Shaping a minibinder for a cyclic nucleotide-binding protein

The starting design is a 69-residue minibinder that lays three helices against a cyclic nucleotide-binding domain-containing protein from Chloroflexota.

Target: MINIEKTIGFLQKVPLFQGLKKRQLELLAKRFVEREYASGQEIVTQGQGGEGFFIIISGKAEALRQRSDGTHVVVNTFGPTDFFGELALLDDGLRTATVAAAEQTRCLVLTRWDFLGELQQDVDMSIAILQELAKRFRFALDTL

Starting binder: MDIKNMTNVEIVDMMMKALDIVDNRDDDDDDDDDDDEDDEFIVMVAYIFVFKIESGGLENLIKDYKESQ

A model of the two together, with the target as the first chain:
């Protein structure tokens, strides 16, 4: 059971969703479920089923890539309000990233079908997300 | 379109195309038939971008794009 009002307040802090209206955040909040992960637990496992969009509420997670010598390297780190998705699992190049909790971590999780469904039902949500990403893209182009 | 094999440059190009469609979107004048294809494309691009550029990934995407130019 997710407290919807707390979830909406949290989603307003997620940079990806800054262009969304409160009603759109309410619709997303109703679809998210909360999951907890213990330190060292894999949140996304390369090659497994289950395809979701994850946002960290609290804790820390790391993306781990297995090197050719069998060792792992941290290639990304996620903290509160950061997001990651299992659709990196559709990348056939290298099946490169398991995401594991680095400490006790709580996530909001949305299945890819629910997320795609919300985007399809509300194209204005898709436009707002793209416009937010474009702002960040254009800013980084001008400064990098 | 096979999103599994798209390079970062191709994804950026697709985003730019989608944004051009959004910028030229007219609320009142158009026949709905053509807009349905544009809407499907917009949704697909948003979906791909969200899952491809997890937090911290946008900067890497931009570096690859600039290096390809």

Binder helix 1 lies along the target helix bearing I127, L130 and F137. Helix 2 runs from target V123 past F115 toward L87, and helix 3 covers target R136 to L144. Below, changed residues are always the binder's, and the partners they touch are the target's. All structures and effects here are computed, not measured. Each mutant is compared with its parent, the best design so far.

In helix 3, L58 touches R136 and F137, while Y65 has no steady partner. What do L58F and Y65W do?

Prediction: A gain, and this mutant becomes the parent. F58 adds L133 to the old contacts, and W65 reaches L141. The larger rings probably cover more hydrophobic surface, though neither can be credited alone.

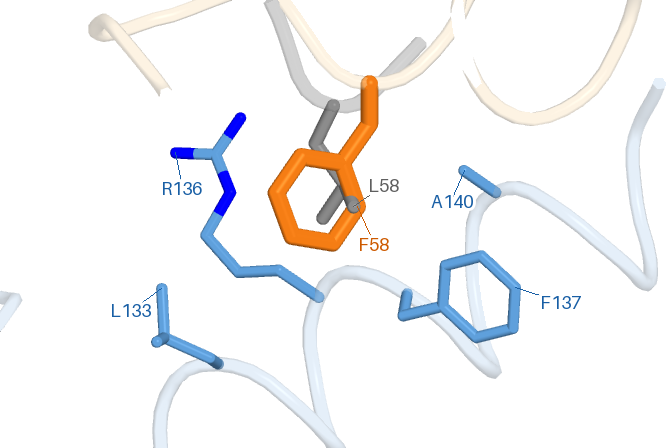
L58F beside target L133, R136, F137 and A140, with the old side chain gray, the new one orange and target residues blue. These views use one predicted model apiece and draw its polar contacts as dashes; the description keeps to bonds found in a majority of the models.

In helix 2, V50 and F51 both touch target F53 and F115, while K66 in helix 3 hydrogen-bonds to the L144 backbone. What follows from V50I, F51W and K66E?

Prediction: A large loss, so the parent stays. The mutant cannot be placed reliably on the target, leaving no contacts to explain why.

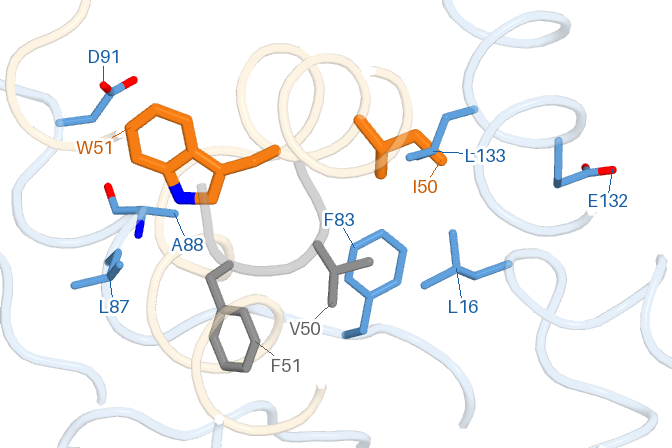
F51W and V50I laid onto the parent's pose, near target L16, F83, L87 and L133.

M15 in helix 1 touches F137, E54 in helix 2 hydrogen-bonds to N76, and I62 in helix 3 meets F137, A140 and L141. How do M15F, E54M and I62V fare?

Prediction: The mutant is expected to be a stronger binder and is kept. F15 spans L130, L133, A134 and F137, M54 lies against target F53, F83, F84 and A88, and V62 adds L144. Together they plausibly match these nonpolar patches better.

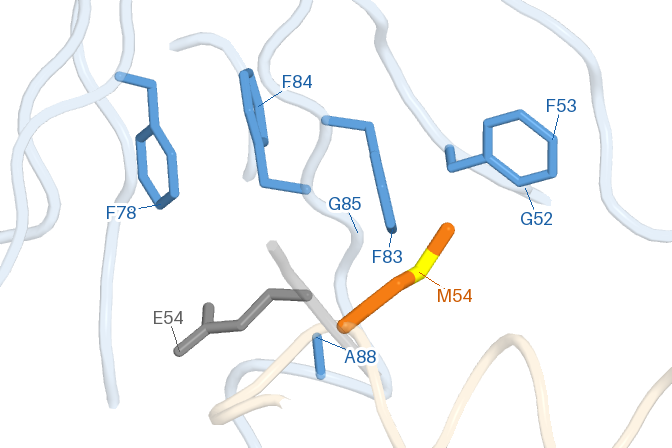
E54M among target F53, F78, F83, F84 and A88.

In helix 2, Y47 rests on R112, F115 and L116, and S55 on A88. F58 still covers L133, R136 and F137. What about Y47F, S55M and F58S?

Prediction: A loss, and the changes are dropped. F47 keeps the same partners, M55 grazes G85, and S58 has no steady contact. Removing the ring at 58 is the likeliest cause.

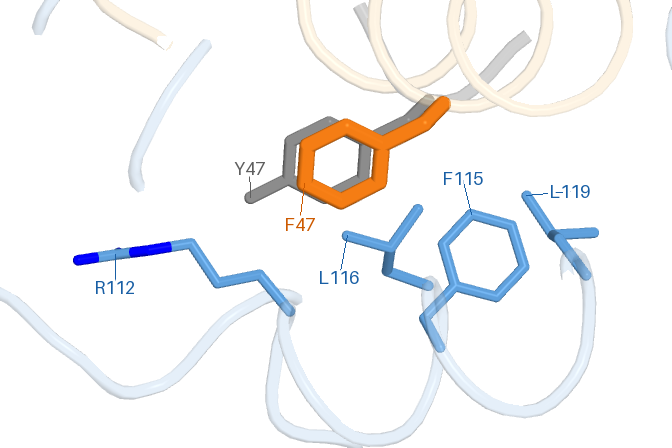
Y47F beside target R112, F115, L116 and L119.

V22 in helix 1 touches I127 and Q131, K52 in helix 2 has no steady partner, and S55 meets A88. Do V22I, K52A and S55T matter?

Prediction: Little changes, and the parent stays. I22 trades Q131 for L130, A52 brushes L89 and L94, and the T55 backbone hydrogen-bonds to N76, with no evident net benefit.

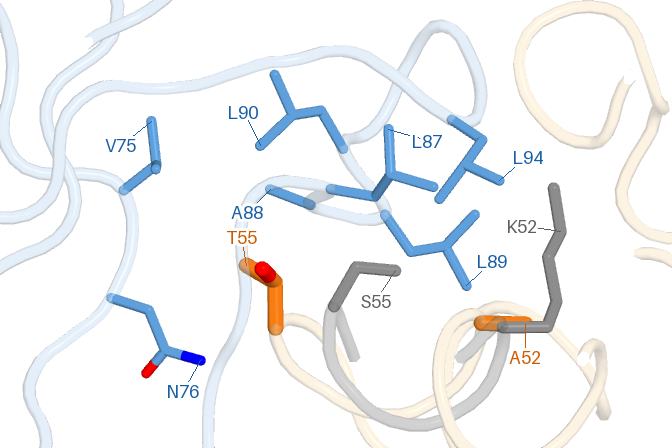
S55T and K52A near target N76, A88, L89 and L94.

Along helix 2, V43 touches L119 and Q120, Y47 touches R112, F115 and L116, and F51 meets target G52, L87, R112 and F115. What comes of V43K, Y47V and F51Y?

Prediction: A gain, giving a new parent with a shifted pose. K43 hydrogen-bonds to the Q120 backbone, V47 meets Q120, and Y51 moves to W113 and L116. Binder V50 also picks up L116 and L119, so the benefit may come from reseating the whole helix.

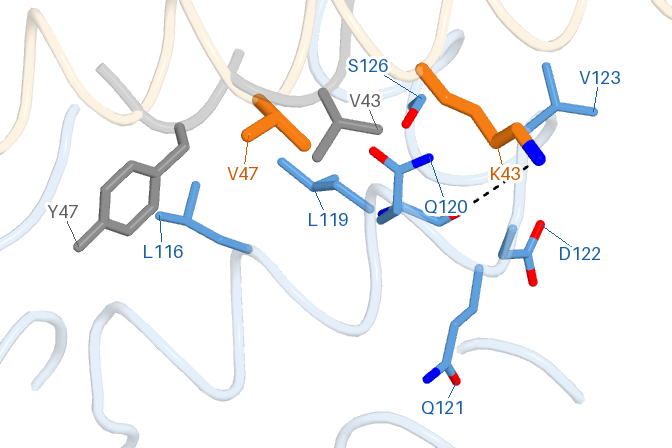
V43K and Y47V near target L116, L119, Q120 and V123.

Also in helix 2, M44 lacks a steady partner, and I53 touches L90 and L133. What happens with M44D and I53V?

Prediction: No clear difference, so neither is kept. D44 hydrogen-bonds to Q120, while the shorter V53 loses its contacts. The effects may cancel.

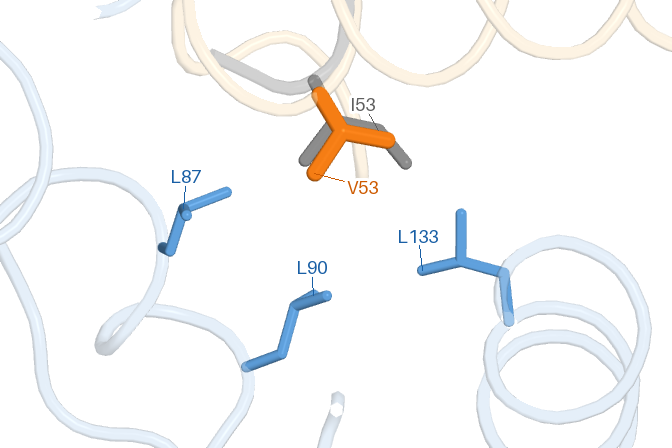
I53V near target L87, L90 and L133.

G57, in the loop before helix 3, makes no steady contact, while F58 now touches L90, R136, F137 and A140. How do G57N and F58Y compare?

Prediction: This is expected to be a weaker binder and is set aside. N57 finds no partner. Y58 hydrogen-bonds to the backbone of R136 and F137 but leaves L90. The hydroxyl may suit this greasy site poorly, or the loop may need glycine's flexibility.

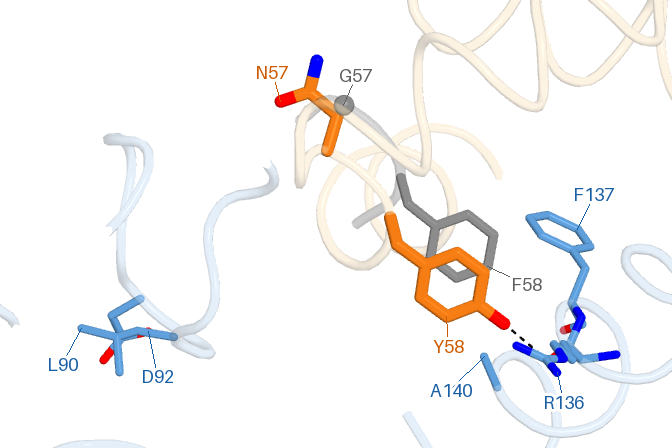
F58Y and G57N near target L90, R136, F137 and A140.

V22 still meets I127 and Q131, and S55 now only brushes R112. What do V22I and S55T do in this parent?

Prediction: A gain, and both carry forward. I22 adds L130, probably extending the hydrophobic contact, and the T55 backbone hydrogen-bonds to R95. The earlier mutant with this pair included K52A and preceded the pose shift, and either could explain the difference.

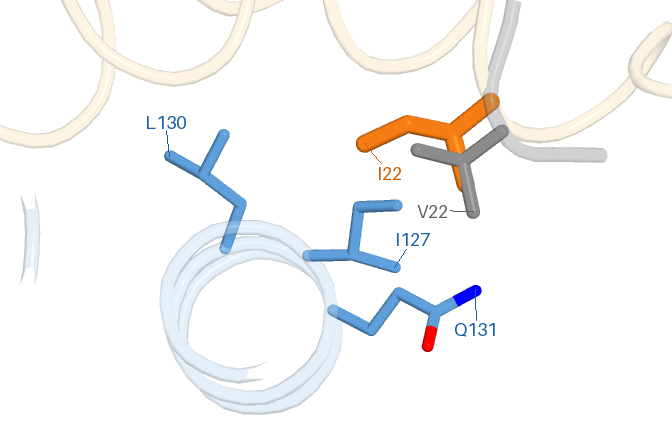
V22I beside target I127, L130 and Q131.

D39 in helix 2 touches V123. E59 in helix 3 touches L144 and sits near the like charges of D91 and D92. What is the effect of D39N and E59H?

Prediction: Essentially none, and the parent stands. N39 keeps V123, and H59 hydrogen-bonds to the L90 backbone. The apparent repulsion at 59 may cost little.

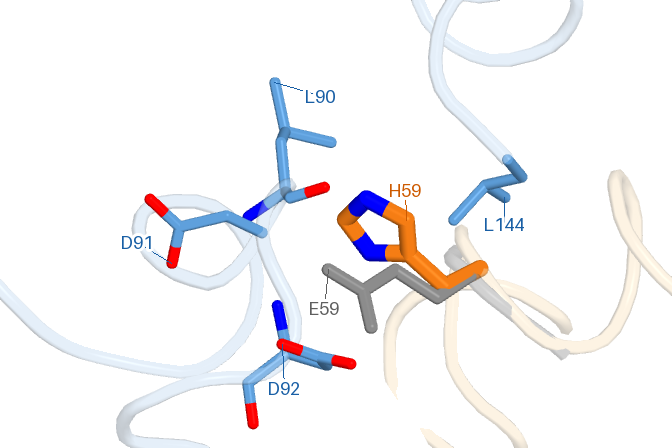
E59H near target L90, D91, D92 and L144.

With K43 hydrogen-bonded to the Q120 backbone and E59 beside that acidic loop, how do K43M and E59I perform?

Prediction: About level with the parent, which stays. M43 gives up the hydrogen bond but lies along Q120 to V123, and I59 touches D91. Packing may substitute for the bond.

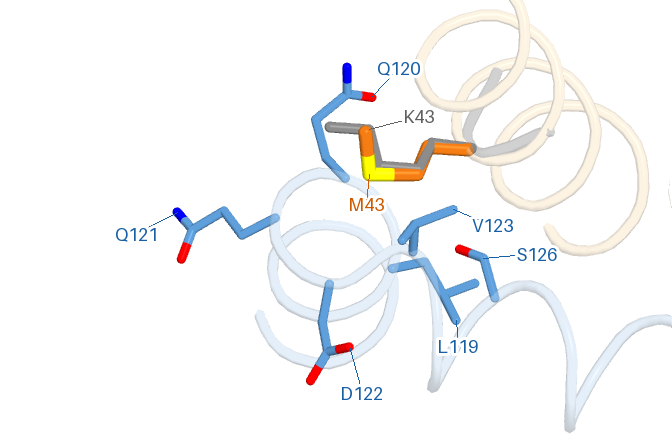
K43M beside target Q120, Q121, D122 and V123.

F15 covers L130, L133, A134 and F137, and A46 in helix 2 sits against S126 and L130. What do F15Y and A46N bring?

Prediction: A large loss, and both are discarded. Y15 hydrogen-bonds to the backbone of L130 and A134 but loses F137, while N46 hydrogen-bonds to S126. Burying polar groups here probably costs more than the new bonds repay, and N46 may also be too big.

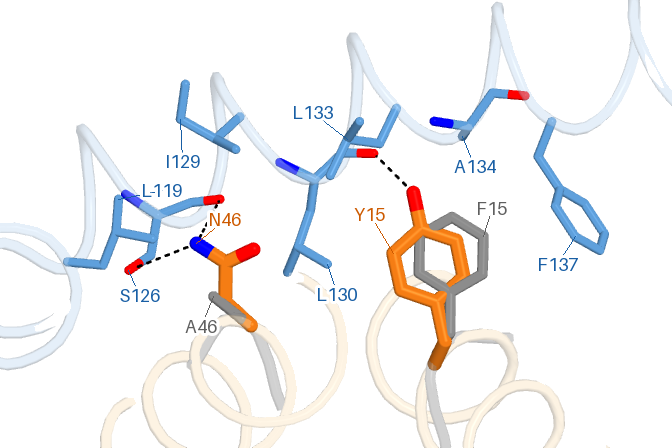
F15Y and A46N near target S126, L130, A134 and F137.

A46 has those same partners, and M54 now touches E86, L87, R112 and F115. What if A46M and M54A swap their side chains?

Prediction: The mutant is expected to be a much weaker binder and is not kept. The pose shifts, M46 adds L119 and I129, and A54 sits by F83 and N76. Binder V50 loses F115 and L116. Bulk at 46 may displace the helix just as trimming 54 removes an anchor.

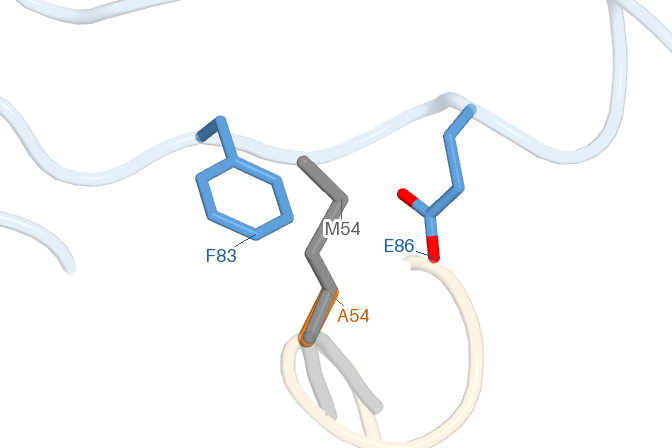
M54A near target F83 and E86, with the parent laid onto the mutant's pose.

K43 touches Q120 and V123, and F58 touches L90, R136 and F137. Where do K43R and F58I lead?

Prediction: No appreciable change, so the parent remains. R43 reproduces lysine's contacts, and I58 holds R136 and F137 without L90. A sizeable nonpolar side chain may be enough at 58.

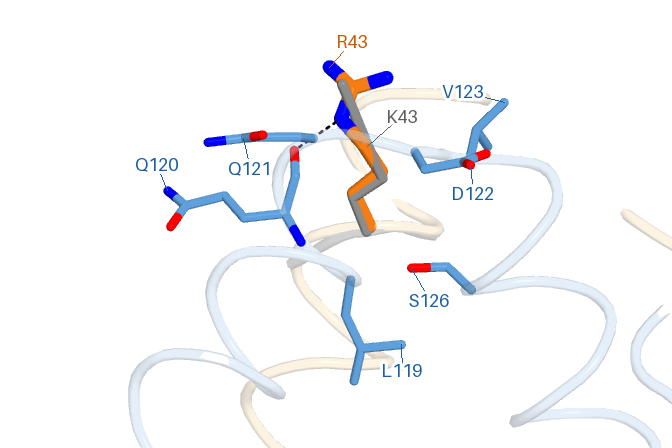
K43R beside target L119, Q120 and V123.

In helix 2, F49 touches L133, and V50 nestles among L87, F115, L116 and L119. What results from F49M and V50I?

Prediction: A large loss, leaving the parent in place. M49 adds L130. I50 exchanges L87 and L116 for target L16 and I129, and binder Y51 loses R112 and L116. Both mutants containing V50I fare badly, which suggests a tight site, although neither isolates that change.

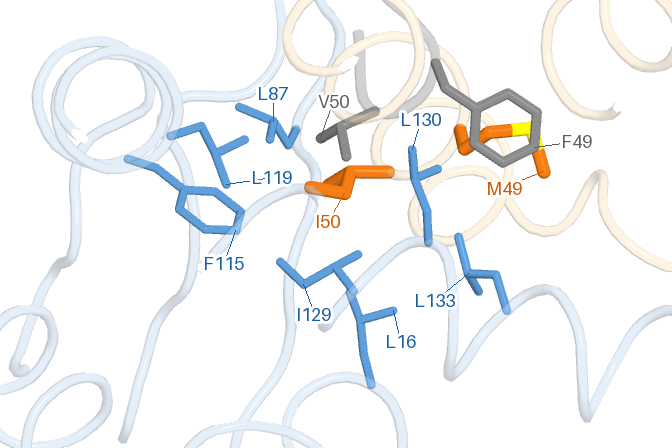
V50I and F49M among target L16, F115, L119, I129 and L133.

D39 touches V123, I53 now touches L87 and L133, and E59 meets D92 and L144. How about D39T, I53V and E59I?

Prediction: Much the same, and none is adopted. T39 keeps V123, V53 moves to L89, and I59 keeps L144. These positions again seem to tolerate such changes.

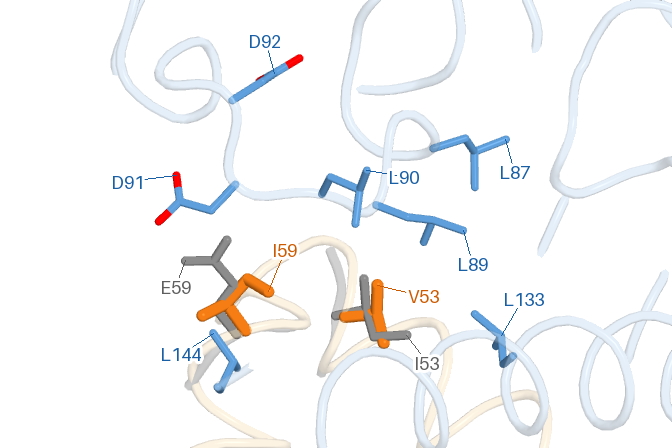
E59I and I53V near target L87, L89, D92, L133 and L144.

I53 rests on L87 and L133, while L61 in helix 3 only grazes F137. What do I53F and L61K do?

Prediction: A loss, so the parent is retained. Neither new side chain holds a steady contact. Since V53 earlier loses contact without penalty, that alone is a poor explanation. The ring may not fit, or lysine may disturb the binder's own packing.

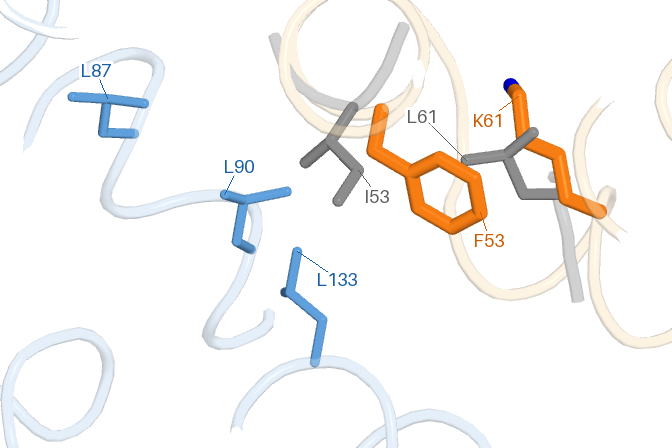
I53F and L61K, with target L87, L90 and L133.

The best design carries M15F, V22I, V43K, Y47V, F51Y, E54M, S55T, L58F, I62V and Y65W, for a large predicted gain over the start.

Final binder: MDIKNMTNVEIVDMFMKALDIIDNRDDDDDDDDDDDEDDEFIKMVAVIFVYKIMTGGFENLVKDWKESQ

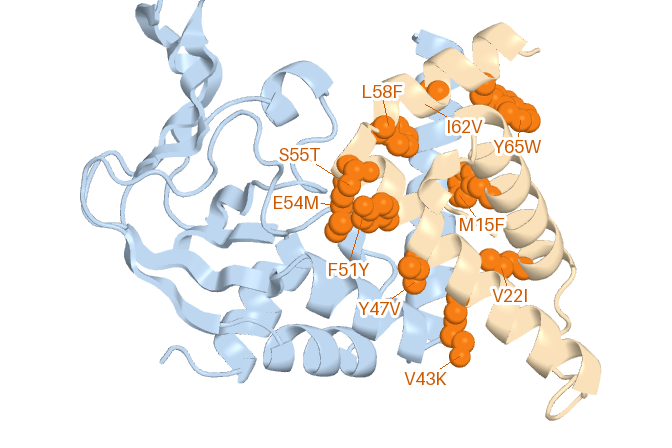
The final complex, with the target pale blue, the binder pale orange and side chains that differ from the start as orange spheres.

The predictions favor broad nonpolar coverage of the target from I127 to L144. On the binder, that means phenylalanine at 15, aliphatic side chains at 19, 22 and 62, and phenylalanine or isoleucine at 58. In helix 2, they favor a small alanine at 46 against target S126 and L130, phenylalanine at 49, a compact valine at 50, and methionine at 54 reaching target L87 and F115. Binder positions 39, 43 and 59 accept varied chemistry.

Because the changes come in groups, the cautions are inferences. The predictions argue against polar groups at 15, 46 and 58, even where these form hydrogen bonds, against extra bulk at 46, 50 and 53, and against cutting 54 or 58 down to a small side chain.